# Tuning a minibinder against an Algoriphagus chaperonin

The binder covers a mixed surface on a chaperonin from Algoriphagus, or possibly one domain of it: a largely nonpolar helical patch near the N-terminus, an acidic loop, and neighbouring strands and loops bearing aromatic side chains.

Target sequence: MITQIEMLAHFLPLLETSGKRYKKKSMVRAKKAQAGLVVVTKTSDGDETKNTAETGDWLVENQTSTNELYLVKAETFKKKYSLVQSLEQGWGCYQPKGEISGLIVGKDHLEAFGATSVMEFQAPWKDTMIVKPGDMLVVPPEKDEIYRIAIKEFGETYVEI

Starting binder, 76 residues: QRLPSRRQRRRFLRRMLERLQSMSPEQQEEFERRFAGGSGRSSSRRNANRHNPDYDYDRETVAEMIRVIKRLLAAL

A model of the two together, with the target as the first chain:
Amino acid sequence: MITQIEMLAHFLPLLETSGKRYKKKSMVRAKKAQAGLVVVTKTSDGDETKNTAETGDWLVENQTSTNELYLVKAETFKKKYSLVQSLEQGWGCYQPKGEISGLIVGKDHLEAFGATSVMEFQAPWKDTMIVKPGDMLVVPPEKDEIYRIAIKEFGETYVEI
Amino acid sequence: QRLPSRRQRRRFLRRMLERLQSMSPEQQEEFERRFAGGSGRSSSRRNANRHNPDYDYDRETVAEMIRVIKRLLAAL
């Protein structure tokens, strides 16, 4: 299994020379979550996660075809979101502030790891993640993790700065 | 698209090692506990179309990351 460190050691130098910067293009709706709220996050590919809100958590709703809900810790929310407009019932419209760096994966990148068309690596959350030529590999500004986004989904979510 | 040189890989590994080794216990906990959340770990998998990096998850431990870095440096 290719580790996060192995991925970063290979791709960060490439991101510094060939990467581009991106931000999320859509605003989100968000409100403070009540502690104990159970949030089920479903995505278009059928994956499902459950999380229970803790004191200080924020409930966030993406403006995607699935309008997925998820929880964000208070400190992270304060850092990565800016209020645009208050809404009713404690909701607000927020602009994500976070930037990411990304590069499109080529065959040459995968061949360096002995892969031919699909490569598996450990995601930051420890699950197996796949990457293919044409996918986007991204890192946050802290440059301490790396993950894959399919190019179609990336184009729907992010814009180049 | 260039491949990184051995020197570039070594430089990254040494910088990350110094960062991780300089962490206080509090900093290590914050690093490892990235967005550590409540009891909803019944499914920790993020889908292949992840476009929101703000989901809660636990990282590898700092100790494990240091072990990997040292192994890779020794092999370069």

The binder's first and third helices lie against target I5 to P13, while its long loop passes target Y70, W125 and the acidic pair D144 and E145. All structures are predictions, and each mutation's effect on binding is computed from them, not measured. Every mutant is made from the best binder so far, called the parent, and compared with it.

1. R59A/L72Y changes a loop arginine that forms salt bridges with target D144 and E145, and a third-helix leucine resting on target E6. The modelled interaction gets much weaker, and the binder has no reliable placement. Losing the charge pairing is a plausible cause, though the bulkier tyrosine may contribute.

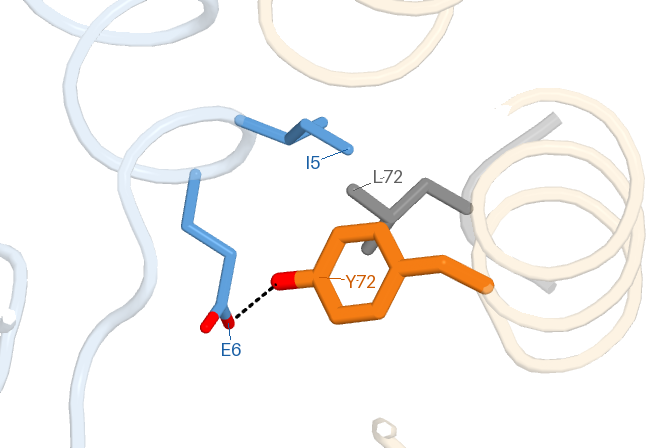
L72Y beside target I5 and E6, with the old side chain gray, the new one orange and target residues blue, as in all close-ups. Throughout, dashed lines are the polar contacts of just the one model drawn; a bond that most other predictions lack is treated as absent in the text.

2. G38S/V68L alters a loop glycine that grazes target T52, E54 and K73, and a third-helix valine packed against target I5. The pair greatly weakens the modelled interaction. The serine only brushes K73, while the leucine keeps I5 and reaches target T3. These contacts do not explain the loss.

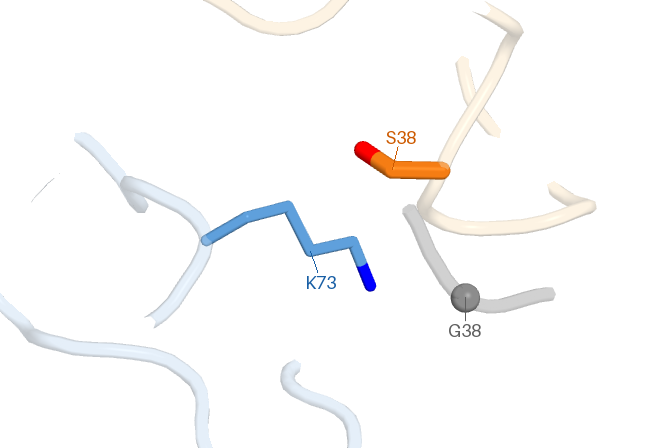
G38S near target K73, with the parent laid onto the mutant's pose.

3. F35Y adds a hydroxyl to a loop phenylalanine lying against target T76. The modelled interaction gets weaker. The tyrosine merely skims target K73 and T76, so looser packing may outweigh a new salt bridge between binder R15 and target E16.

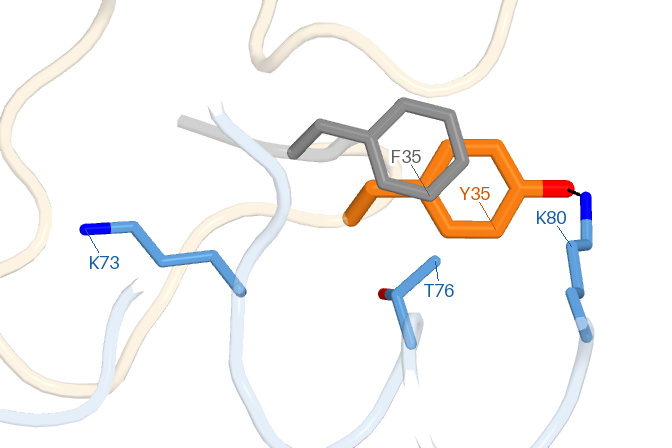
F35Y with target K73, T76 and K80.

4. M65I replaces a third-helix methionine that sits on target I5. The result is a far weaker modelled interaction, with no dependable pose. Isoleucine is also hydrophobic, but its shorter, branched side chain probably cannot follow this surface as flexible methionine does.

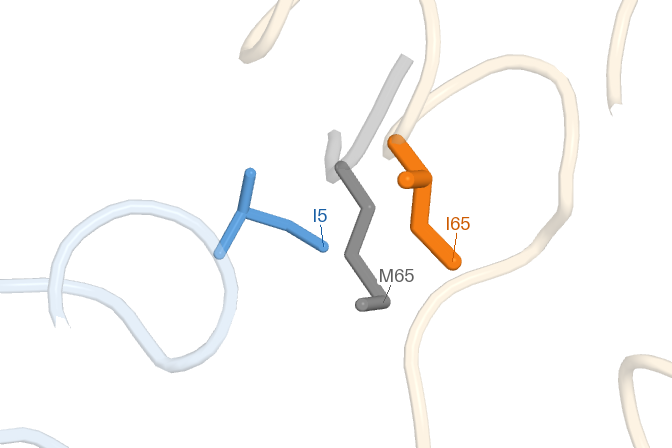
M65I next to target I5.

5. L13N/S43D changes a first-helix leucine touching target A9, and a loop serine at the fringe of target E48, T49 and K50. The modelled interaction weakens sharply, leaving the binder's position uncertain. Asparagine may suit the nonpolar patch poorly, but its effect cannot be separated from the added negative charge.

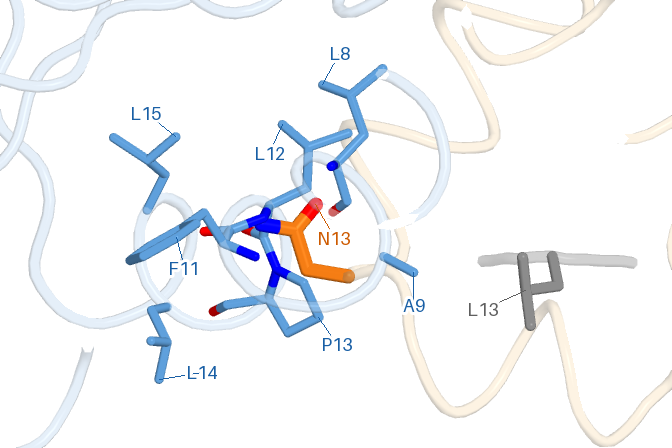
L13N on the parent's pose, near target L8, A9 and L12.

6. F35L swaps the binder's ring on target T76 for an aliphatic side chain. The modelled interaction becomes much weaker, and no convincing complex emerges. Taken with F35Y, this suggests that the position prefers a flat, wholly nonpolar ring.

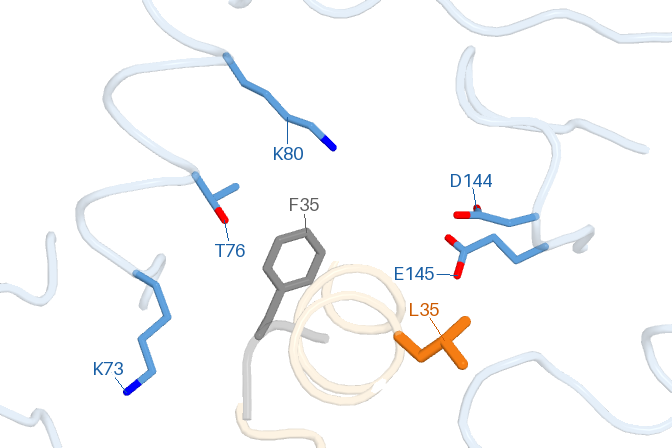
F35L on the parent's pose, near target K73, T76 and K80.

7. G37K/S39N alters a loop glycine with no lasting target contact and a serine that just reaches target T52. A large weakening of the modelled interaction follows. The lysine does form a salt bridge with target E54, and the asparagine skims target K50 and N51. The contacts leave the loss unexplained, though the loop may need glycine's flexibility.

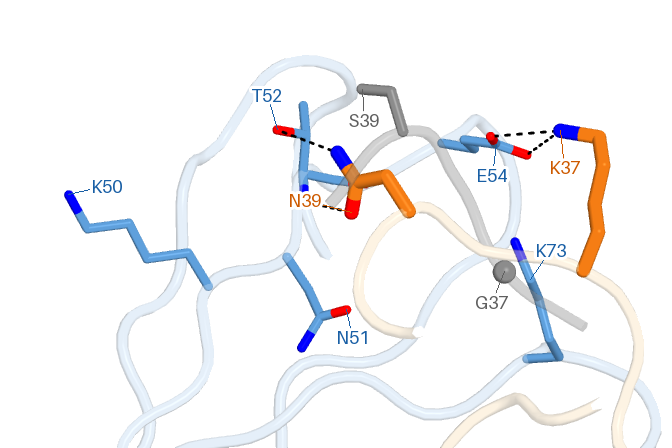
G37K/S39N among target K50, N51, T52, E54 and K73.

8. Y57W enlarges a loop tyrosine that lies against target P124 and W125 and hydrogen-bonds to target E145. The modelled interaction is far weaker, without a trustworthy pose. Tryptophan lacks the hydroxyl and needs more room, so it probably cannot fill both roles.

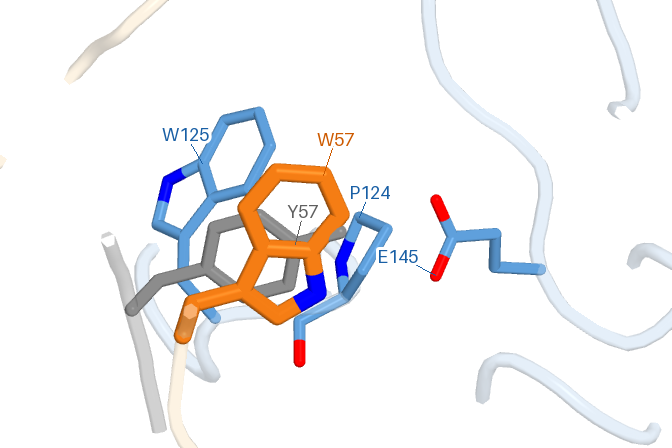
Y57W with target P124, W125 and E145.

9. R46A/L72A trims a loop arginine that grazes target D47 and the leucine on target E6. Together they make the modelled interaction much weaker, and the binder cannot be placed with confidence. Lost helix packing, lost positive charge near an acidic residue, or both could be responsible.

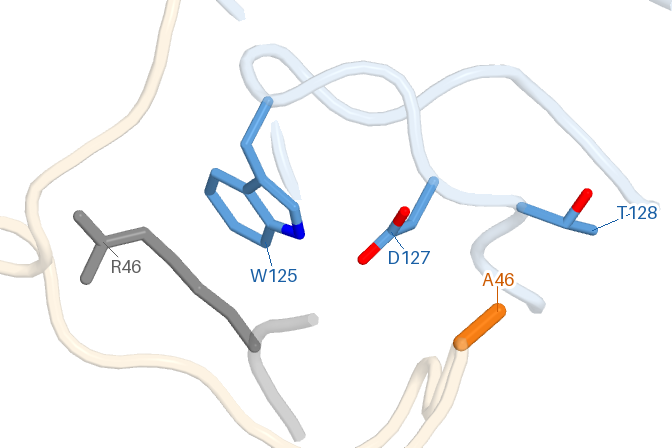
R46A on the parent's pose, near target W125, D127 and T128.

10. R45L/R59K changes two loop arginines, one in slight contact with target D127, the other bridging target D144 and E145. The modelled interaction weakens greatly, and the pose is unresolved. Lysine keeps the charge but lacks arginine's broad hydrogen-bonding head, which may matter between two carboxylates. R45L could equally be the cause.

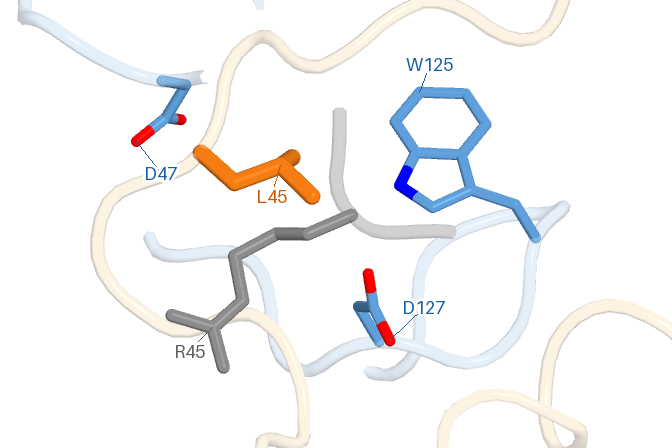
R45L on the parent's pose, near target D47, W125 and D127.

11. L13M puts a longer, unbranched side chain in place of the leucine on target A9. The modelled interaction gets much weaker. Methionine still touches A9, and binder L3, R9 and V68 gain contacts with target H109, A9 and T3 respectively, but binder Q8 leaves target P13. Leucine's shape, beyond its hydrophobicity, may help seat the first helix.

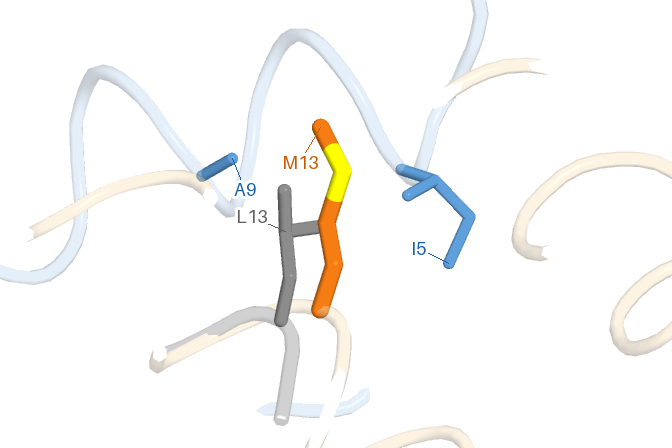
L13M beside target I5 and A9.

12. D58I replaces a loop aspartate at the edge of target P124, W125 and K126. This leaves the modelled interaction far weaker and the docking uncertain. Such slight contacts explain little, but aspartate may shape the turn between binder Y57 and R59 or complement the target lysine.

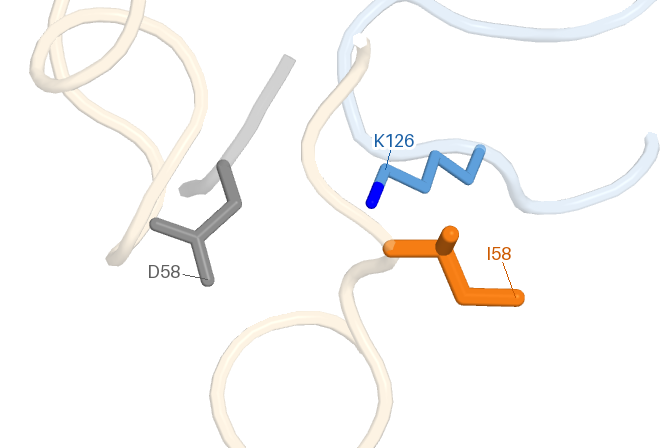
D58I on the parent's pose, near target K126.

13. M16A/R46L shortens a first-helix methionine packed against target D144 and replaces the arginine near target D47. The modelled interaction falls off steeply, with no credible pose. Alanine probably leaves a gap at D144, although both mutants lacking binder R46 fare badly, and neither isolates its role.

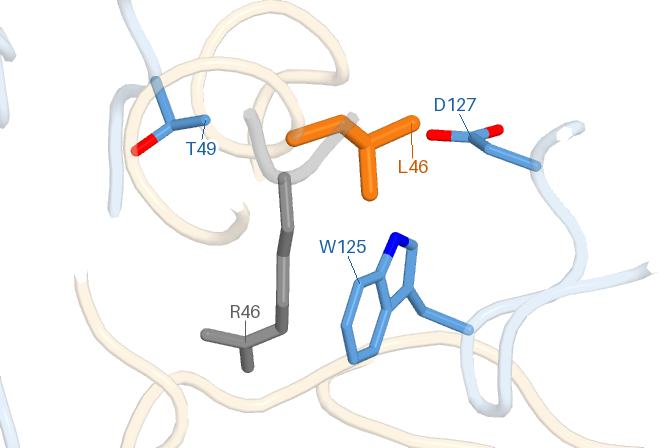
R46L on the parent's pose, near target T49, W125 and D127.

14. V68L/L72R changes the third-helix residues resting on target I5 and E6, respectively. Here the modelled interaction gets weaker. The leucine only grazes I5, and the arginine lies against I5 without pairing with E6. Binder R9 gains target A9, while binder F12 slides from target L8 and A9 to P13 and E16, suggesting that the helices sit less well on the patch.

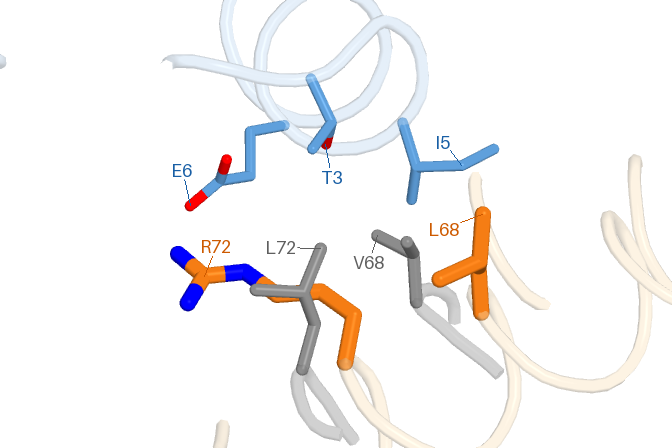
V68L/L72R with target T3, I5 and E6.

15. F12R puts a charge in place of the first-helix ring covering target L8, A9 and L12. The modelled interaction is much weaker, and the binder finds no well-defined position. Burying arginine against these nonpolar residues is probably costly.

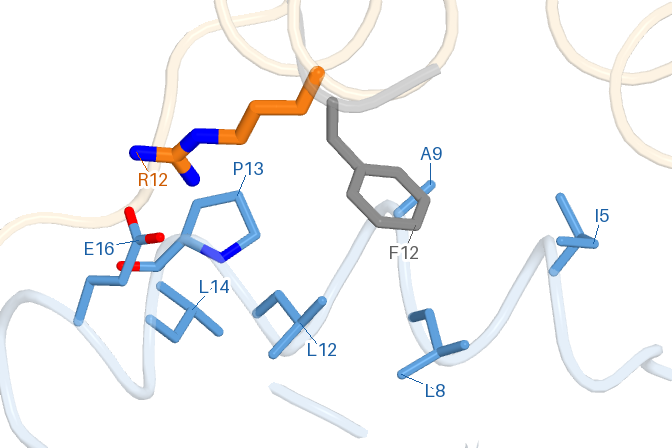
F12R on the parent's pose, near target L8, A9, L12 and P13.

16. Y55F removes the hydroxyl from a loop tyrosine lying on target T41 and Y70. The modelled interaction gets stronger, and this mutant becomes the parent. The ring now packs against target W125, an aromatic partner that may suit the less polar side chain. Elsewhere, binder R2 gains packing and a salt bridge with target D108, while binder N52 loses its hydrogen bond to target K24 and binder D54 stops packing on target Y81.

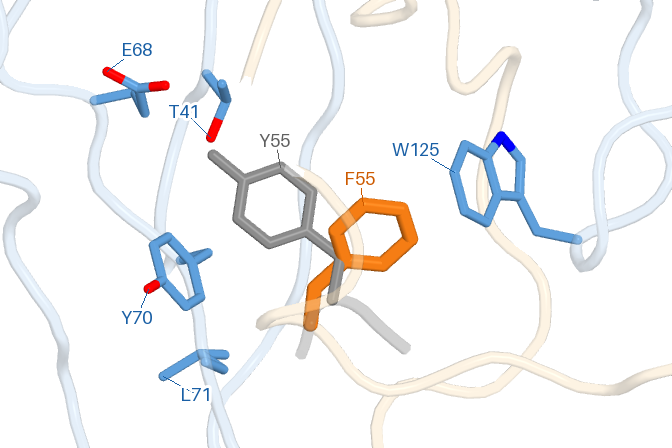
Y55F among target T41, E68, Y70, L71 and W125.

17. R2L/R50P, added to Y55F, replaces two loop arginines that pack against and form salt bridges with target D108 and E153, respectively. The pair strengthens the modelled interaction and is kept. The leucine lies across target D108 and H109, and the proline lightly touches target W125 and R148. Binder N52 gains hydrogen bonds to target K24 and Y70, while binder E60 loses one to target Q122. Nonpolar packing or a stiffer loop may outweigh the lost salt bridges, but neither mutation can be credited alone.

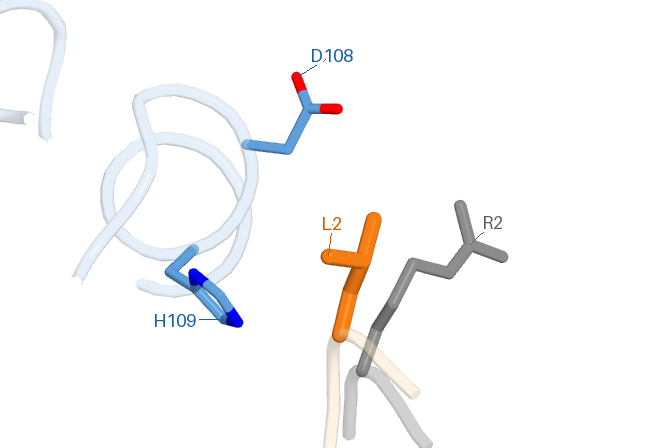
R2L beside target D108 and H109.

The best design is R2L/R50P/Y55F. Its interface is confidently predicted, and its modelled interaction is much stronger than that of the starting binder.

Final sequence: QLLPSRRQRRRFLRRMLERLQSMSPEQQEEFERRFAGGSGRSSSRRNANPHNPDFDYDRETVAEMIRVIKRLLAAL

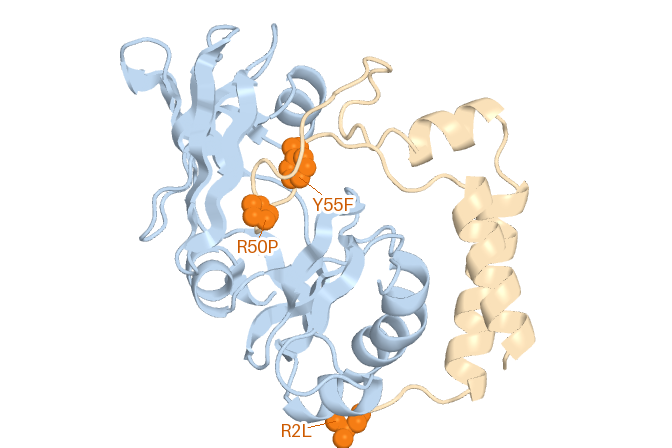
The final complex, with the target pale blue, the binder pale orange and the mutated side chains as orange spheres.

On the target's helical patch, the predictions favor closely fitted nonpolar side chains: binder F12 over target L8, A9 and L12, binder L13 on target A9, binder M65, V68 and I69 around target I5, and binder L72 on target E6. They disfavor a charge at binder position 12, and even conservative swaps at 13 and 65.

At target D144 and E145, the best model uses arginines at binder positions 19, 34 and 59, packing from binder M16 and F31, and the hydroxyl of binder Y57. Around target W125, it favors binder P53, phenylalanine at 55 and tyrosine rather than tryptophan at 57. Binder N52 and D54 supply polar partners for target K24, Y70, K80 and Y81.

At the margins, the predictions favor leucine at binder position 2 together with proline at 50 over two salt-bridging arginines. They also favor keeping binder F35 and D58 despite their sparse contacts. Avoid assuming that a lightly touching loop residue is free to change, or that an extra salt bridge means stronger predicted binding.